The target is a bacterial DUF559 domain-containing protein.

Target sequence: MSTERPRALRKNPTEAERSLWKHLRLRQLEGEKLRRQQPLGRYVVDFVCLEKRLIVELDGGQHAEQVASDAERTAWLESQGFRVVRFWNHHVLNDIEAVKEAIRDALLRR

Starting minibinder sequence: MDEKEALKILKKAGKDPEKVGKAMAKYAKKKGAKASEFFRYAHKLYPYKELVPMYAVFRKYLAQ

Predicted starting complex, target first:
């Protein structure tokens, strides 16, 4: 496994992360406060709404078939009471409105 | 939309975004459903990242 996920604490924002943040910042989506690059335990999550306990993560161009490390990360975050939803970077860049609507749905769900 | 019928449509269409989006749009038009109702049931079958392309096609056909 040659992923850079163990170094997430020093991660530079991708174009997709910057693009999505423009739509999440300033409570633009359902009035919810989202934070980016939030430390939670030994992880740094891409985006989180602490009040709704929703984490949004973006995956890069490699296949999500990197199952073990993603599964361990998700399991730990869920054990802390968070829901984790993931999106492909290319969907953020190419289908931003659909991604926003998916996040809106997740924020409104209990 | 009716949950059991929506889930039946989603299961029959599989994971092909074109098939899912067209089928769900046809059903939503018949029921007068809003676009936002797509995720209400689909999230129970697939993670959101798989739903994104399906929703994009759904919106395209819903608007026609």
């Amino acid at each position: 496994m040659s992923t850079e996920r163990p170094r997430a604490l020093r991660k530079n924002p991708t174009e997709a992360e910057r693009s999505l943040w423009k739509h999440l910042r300033l409570r633009q989506l359902e009035g919810e406060k989202l934070r980016r690059q939030q430390p939670l335990g030994r992880y740094v999550v891409d985006f989180v709404c602490l009040e709704k306990r929703l984490i949004v993560e973006l995956d890069g161009g490699q296949h999500a078939e990197q199952v073990a490390s993603d599964a361990e990360r998700t399991a730990w975050l869920e054990s802390q009471g968070f829901r984790v939803v993931r999106f492909w970077n290319h969907h953020v860049l190419n289908d931003i409105e659909a991604v926003k609507e998916a996040i809106r749905d997740a924020l409104l769900r209990r | 939309m009716d949950e059991k019928e929506a889930l039946k449509i989603l299961k029959k269409a599989g994971k092909d975004p074109e098939k899912v989006g067209k089928a769900m749009a046809k059903y939503a038009k018949k029921k007068g459903a809003k676009a936002s109702e797509f995720f209400r049931y689909a999230h129970k079958l697939y993670p959101y990242k798989e739903l994104v392309p399906m929703y994009a096609v759904f919106r395209k056909y819903l608007a026609q």

All structures and outcomes here are computed rather than measured, each effect coming from a comparison of predicted interfaces.

## Step 1: Ala35 and Ala42

With A35P+A42G installed, the design is predicted to be a better binder than the starting one, and both edits are carried forward. Neither position, both in binder helix 3, makes a steady target contact before or after. Elsewhere, the binder's Arg59 gains a salt bridge to target Asp95, its Tyr48 a hydrogen bond to the backbone of target Ala106, and its Arg40 a backbone hydrogen bond with target Arg109. Proline and glycine both alter backbone preferences, so the benefit may come from a shift in how the helices sit.

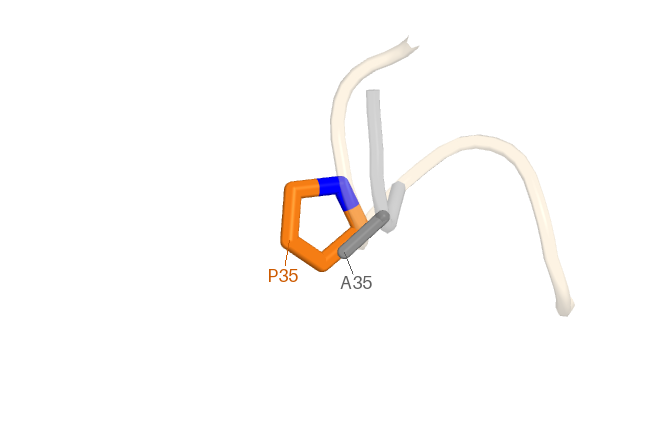
A35P is shown with the old side chain gray and the new one orange; target residues, otherwise blue, are too distant to appear. Only one of the repeated predictions is pictured each time, with dashes for its possible hydrogen bonds; a bond that most other predictions lack is treated as absent in the text.

## Step 2: Tyr48 and Lys49

Y48I+K49Y leaves the design a far weaker predicted binder than the best design so far, and is dropped. In binder helix 4, Tyr48 lies against target Val85, Phe87, Ala102, Asp105 and Ala106 and supplies hydrogen bonds, while Lys49 pairs with target Asp59. The variant cannot be placed reliably on the target. Losing a well-seated ring, its hydroxyl and a positive charge together is a likely cause.

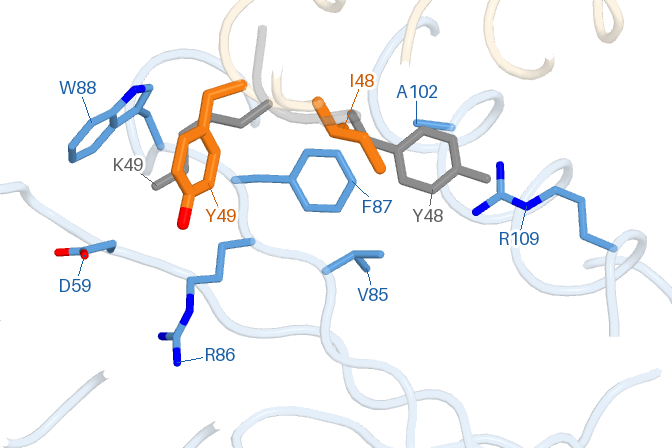
Y48I+K49Y is shown among target residues including Asp59, Val85, Phe87 and Trp88.

## Step 3: Arg40 and Tyr48

The modelled interface after R40Q+Y48W is much less stable than that of the best design so far, so neither edit stays. No dependable arrangement of the complex emerges. The binder's Arg40 makes a backbone hydrogen bond that glutamine could in principle keep, so suspicion falls on position 48. Tryptophan is aromatic too, but bulkier and without tyrosine's hydroxyl.

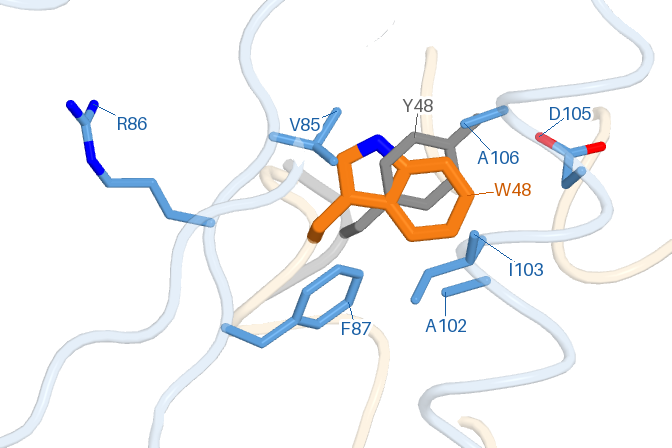
Y48W is laid onto the earlier design's pose, near target Val85, Phe87, Ala102 and Asp105.

## Step 4: Tyr48 and Lys49

Once Y48F+K49S is introduced, the binder is expected to hold the target far more loosely than the best design so far, and the pair is discarded. Its position on the target becomes uncertain. Phenylalanine keeps the ring but cannot form tyrosine's side-chain hydrogen bonds, and serine cannot replace the salt bridge to target Asp59. Either loss could account for the result.

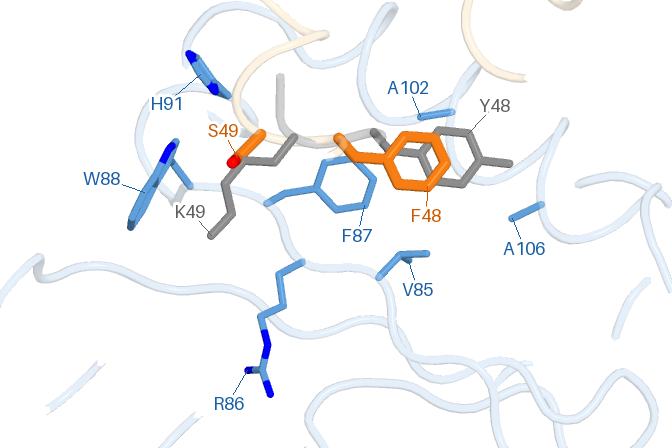
Y48F+K49S appears with target residues including Val85, Arg86, Phe87 and Trp88.

## Step 5: His43 and Val52

What H43R+V52I produces is tighter predicted binding, and this variant becomes the best design so far. The binder's His43 rests against target Arg109; Arg43 adds a salt bridge to target Asp105, although it sits near Arg109's like charge. Binder Ile52 keeps valine's contacts with target Phe87 and His91 and also reaches Ala98 and Val99. The new charge pair, the fuller hydrophobic packing or both seem to outweigh the loss of the hydrogen bonds from binder Arg40 and Tyr48 to target Arg109.

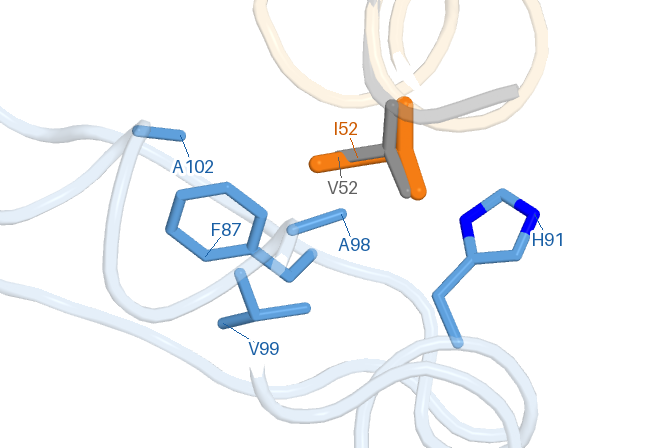
V52I is shown with target Phe87, His91, Ala98, Val99 and Ala102.

## Step 6: Tyr55 and Arg59

The computed effect of Y55M+R59E on binding, judged against the best design so far, is a large reduction, and the edits are set aside. The variant has no trustworthy placement. Methionine removes the binder ring that covers target Ala98 and Glu101. Glutamate reverses the charge facing target Asp95, probably turning attraction into repulsion along this acidic stretch.

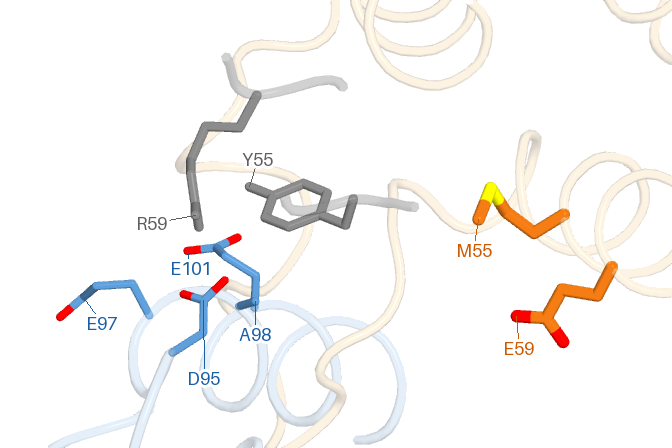
Y55M+R59E is overlaid on the earlier design's pose, beside target Asp95, Glu97, Ala98 and Glu101.

## Step 7: Ile52 and Arg59

With I52E+R59K installed, the design is predicted to be a far inferior binder, so the best design so far stands. The modelled complex is too uncertain to read new contacts from. Binder Ile52 occupies a largely hydrophobic patch around target Phe87 and Val99, where burying a carboxylate should be costly. Lysine preserves the charge at binder position 59, but its shorter reach may also contribute.

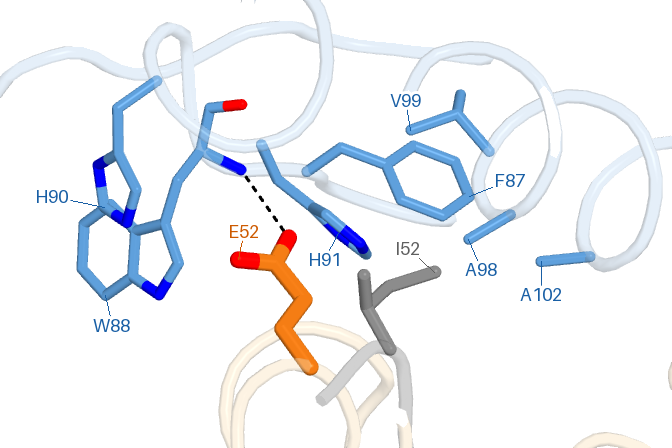
I52E is shown among target residues including Phe87, His91, Ala98 and Val99.

## Step 8: Phe39 and Ile52

F39Y+I52L leaves the design a much weaker binder in prediction than the best design so far, and is not kept. Binder Tyr39 retains phenylalanine's contacts with target Glu101, Ala102 and Asp105 and adds a hydrogen bond to the backbone of target Ala98. Binder Leu52 meets the same residues as isoleucine. The contacts do not explain the loss, a reminder that conservative edits and an extra hydrogen bond guarantee nothing.

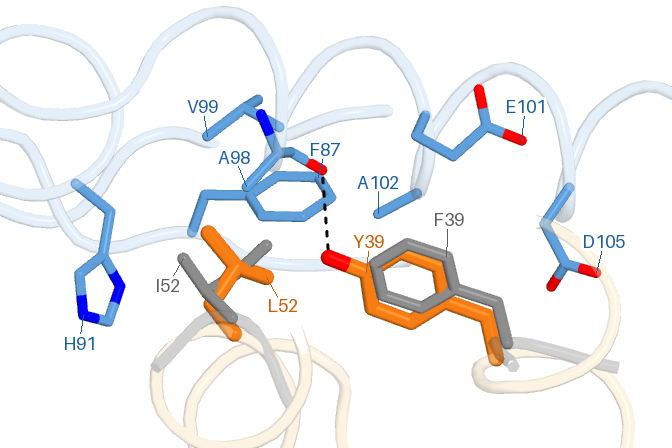
F39Y+I52L appears with target residues including Phe87, His91, Ala98, Glu101 and Asp105.

## Step 9: Pro53 and Arg59

The interface after P53R+R59Y is computed to be far less stable than in the best design so far, and both edits are dropped. No reliable binding geometry is found. Arginine puts a long, charged side chain where the binder's compact Pro53 meets target His91, and tyrosine removes the charge paired with target Asp95. Either could be responsible.

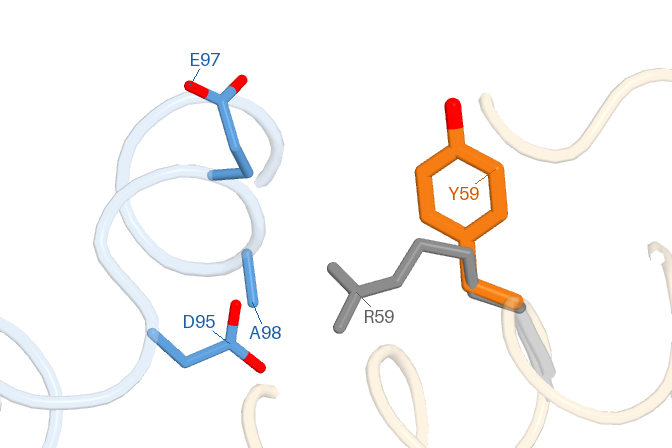
R59Y is laid onto the earlier design's pose, with target Asp95, Glu97 and Ala98.

## Step 10: Arg40 and Arg59

Once R40N+R59M is made, the binder is predicted to bind much more loosely, leaving the best design so far unchanged. Where the variant sits is unclear. Binder Arg40 now only grazes target Asp105, whereas Arg59 forms the salt bridge to target Asp95. Neutral methionine cannot replace that bridge, which makes it the likelier source of the loss.

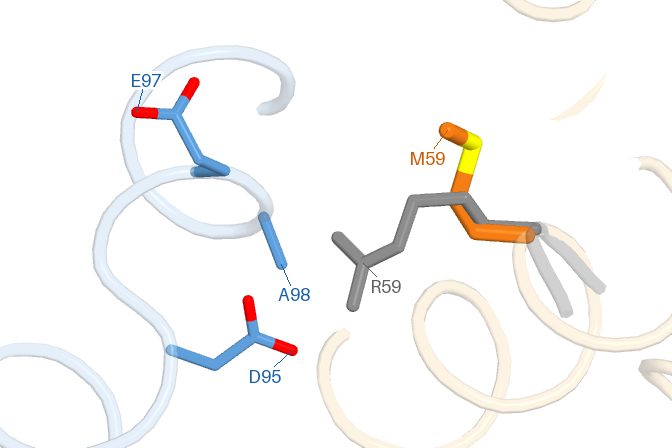
R59M is superimposed on the earlier design's pose, near target Asp95, Glu97 and Ala98.

## Step 11: Tyr48 and Tyr55

What Y48H+Y55H produces is weaker modelled binding than the best design so far, and the tyrosines stay. Binder His48 still touches target Val85 and Phe87, but loses Ala102, Ala106 and the hydrogen bond to Asp105. Binder His55 keeps target Ala98 and loses Glu101. The smaller rings appear to cover too little of the target helix, even though binder Phe39 gains contact with target Ala98.

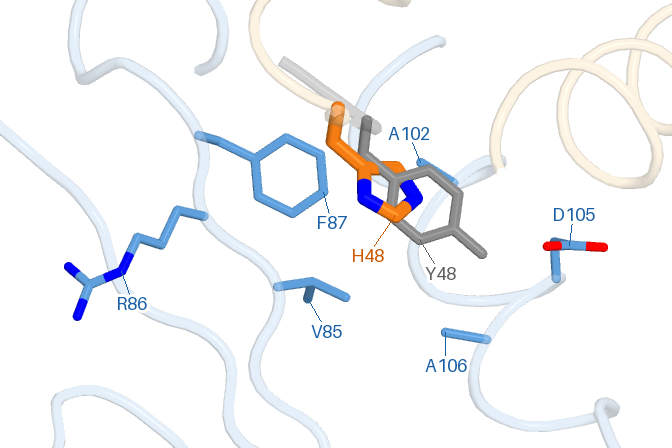
Y48H is shown with target residues including Val85, Phe87, Ala102, Asp105 and Ala106.

## Step 12: Pro53 and Arg59

The predicted effect of P53L+R59Y on binding, relative to the best design so far, is a steep reduction, and the pair is discarded. The complex cannot be modelled with confidence. Hydrophobic leucine opposite target His91 fares much as arginine does in step 9. The variants share the loss of the salt bridge to target Asp95, but also the loss of the binder's proline, so the cause remains unresolved.

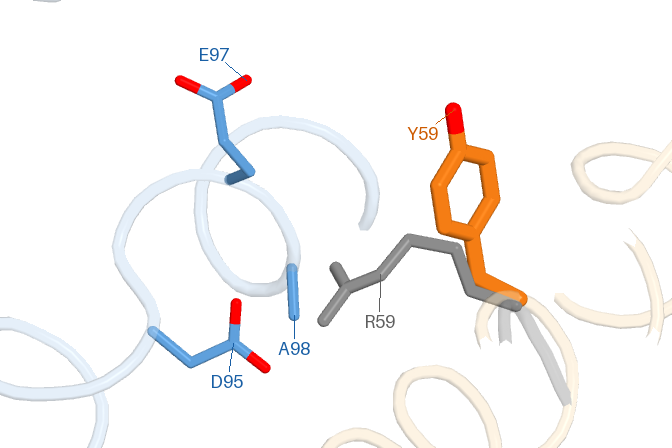
R59Y is placed on the earlier design's pose, alongside target Asp95, Glu97 and Ala98.

## Step 13: Arg40 and Arg59

With R40Y+R59K installed, the design is expected to be a much poorer binder than the best design so far, and neither edit is retained. Binder Tyr40 forms a backbone hydrogen bond with target Asp105, which arginine only brushes. Binder Lys59, however, has no lasting contact with the target. This suggests that positive charge alone is insufficient, and that engaging target Asp95 takes arginine's length and broad guanidinium group.

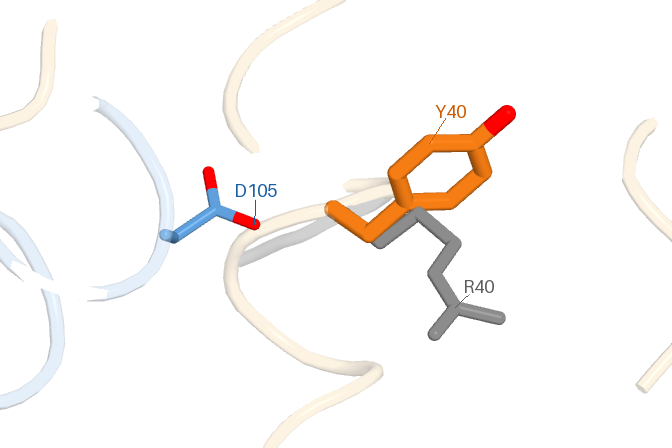
R40Y is shown beside target Asp105.

## Step 14: Phe39 and Lys49

F39Y+K49L leaves the design far weaker in computed binding than the best design so far, and is set aside. The variant finds no convincing position on the target. Leucine cannot reproduce binder Lys49's salt bridge to target Asp59. The added hydroxyl at binder position 39 may also hurt, since it accompanies the large loss in step 8 too.

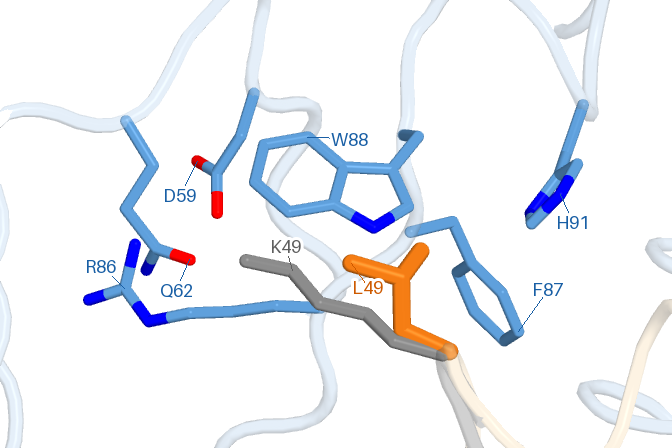
K49L is laid onto the earlier design's pose, near target Asp59, Arg86, Phe87 and Trp88.

## Step 15: Arg40 and Lys49

The predicted interface after R40N+K49M is less stable than that of the best design so far, so the edits are dropped. Binder position 40 stays in marginal contact with target Asp105. Binder Met49 keeps lysine's contacts with target Arg86 and Trp88 and adds Phe87, but gives up the salt bridge to target Asp59. Extra packing apparently does not repay the lost charge pair.

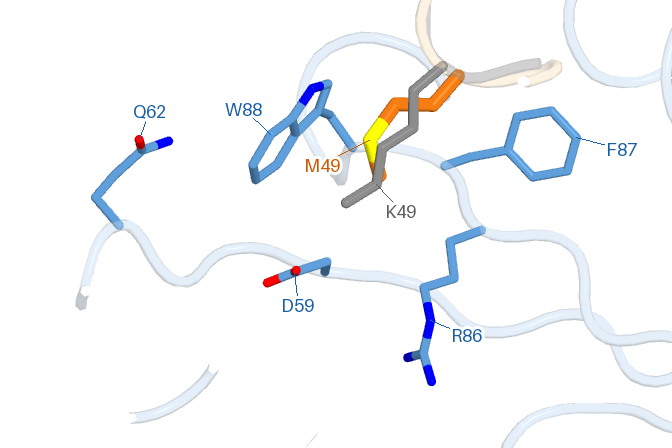
K49M appears with target Asp59, Gln62, Arg86, Phe87 and Trp88.

## Step 16: Lys49 and Ala56

Once K49R+A56I is introduced, the binder is predicted to bind more tightly, and this variant becomes the best design so far. Binder Arg49 keeps the salt bridge to target Asp59 and the contacts with Arg86 and Trp88, while adding Phe87. Binder Ile56 rests against target Asp95, which alanine scarcely reaches. Both edits extend the packing without sacrificing a charge pair, and either or both may supply the gain.

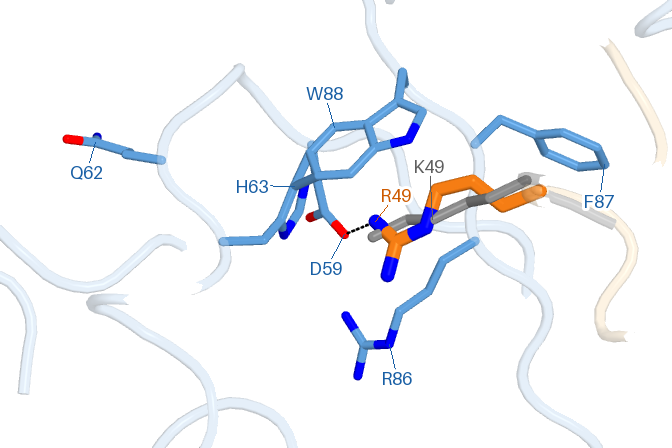
K49R is shown among target residues including Asp59, Arg86, Phe87 and Trp88.

## Step 17: Phe39 and Ile56

What F39R+I56H produces is far weaker predicted binding than the best design so far, and it is not carried forward. The variant's placement is unreliable. Binder Phe39 lies over target Glu101, Ala102 and Asp105, and despite the two acids this spot may need a flat, nonpolar ring more than a positive charge. Histidine could also disturb the contact that binder Ile56 makes with target Asp95.

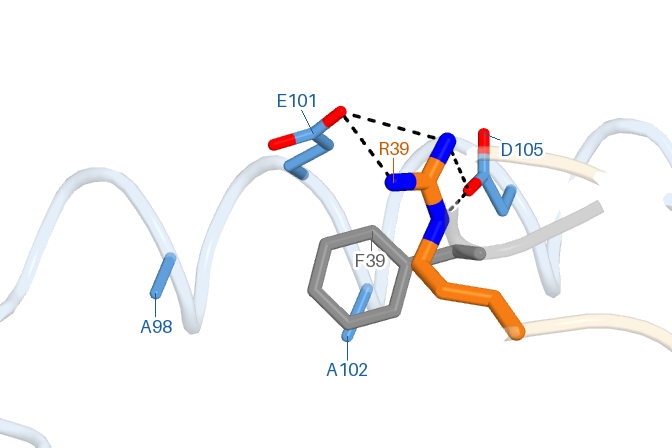
F39R is shown with target Ala98, Glu101, Ala102 and Asp105.

## Step 18: Arg43 and Tyr55

The modelled effect of R43V+Y55R on binding, judged against the best design so far, is a large reduction, and the edits are dropped. Binder Val43 loses the salt bridge to target Asp105 and only skims that residue and Arg109. Binder Arg55 keeps contact with target Ala98 and replaces tyrosine's packing against Glu101 with a salt bridge. That new pair seems unable to offset the lost bridge and packing.

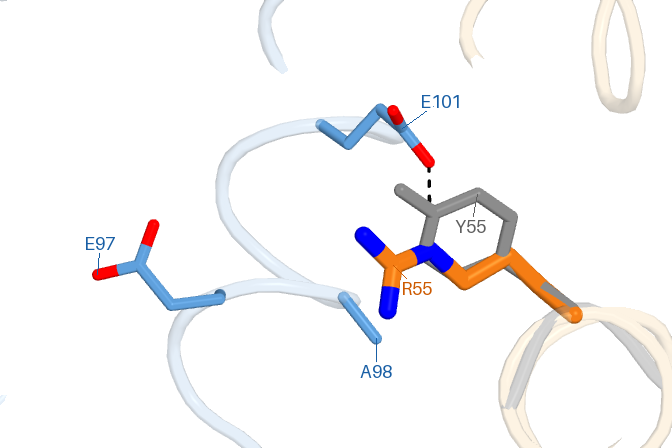
Y55R appears beside target Glu97, Ala98 and Glu101.

## The resulting design

The best design overall comes from step 16 and carries A35P+A42G+H43R+K49R+V52I+A56I. It is predicted to bind far better than the starting design, and its interface is modelled with confidence.

Final sequence: MDEKEALKILKKAGKDPEKVGKAMAKYAKKKGAKPSEFFRYGRKLYPYRELIPMYIVFRKYLAQ

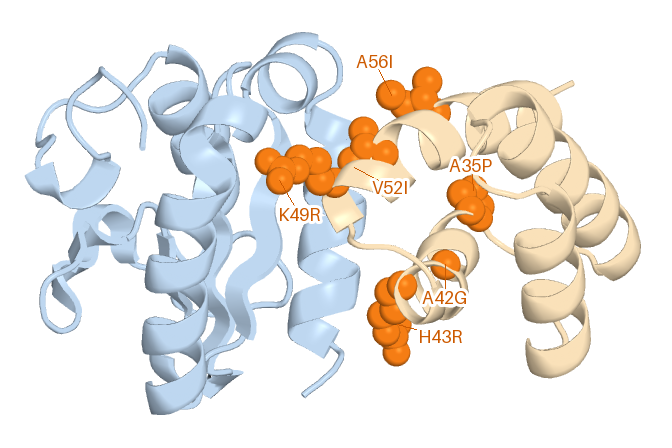
The whole final complex is shown with the target pale blue, the binder pale orange and the side chains that differ from the start as orange spheres.

## What this target wants

The predictions favor an aromatic and hydrophobic core, mostly from binder helix 4. Tyrosine at position 48 spans target Val85, Phe87, Ala102 and Ala106, and hydrogen-bonds to Asp105 and the Ala106 backbone. Isoleucine at 52 fills the patch formed by target Phe87, His91, Ala98 and Val99. The binder's Phe39 and Tyr55 cover the target helix around Glu101, while its Pro53 and Ile56 meet target His91 and Asp95, respectively.

Around that core, they favor binder arginines facing target aspartates: Arg43 with Asp105, Arg49 with Asp59, and Arg59 with Asp95. Binder Pro35 and Gly42 are worth keeping together, although their benefit appears indirect.

Edits come in pairs throughout, so preferences at single positions are inferences. Still, every variant that replaces binder Phe39, Tyr48, Pro53, Tyr55 or Arg59 is predicted to bind worse, even with substitutes as similar as lysine for arginine. The predictions also argue against a neutral residue at 49, valine at 43, and glutamate or leucine at 52. They favor extending the packing while keeping the existing rings and salt bridges in place.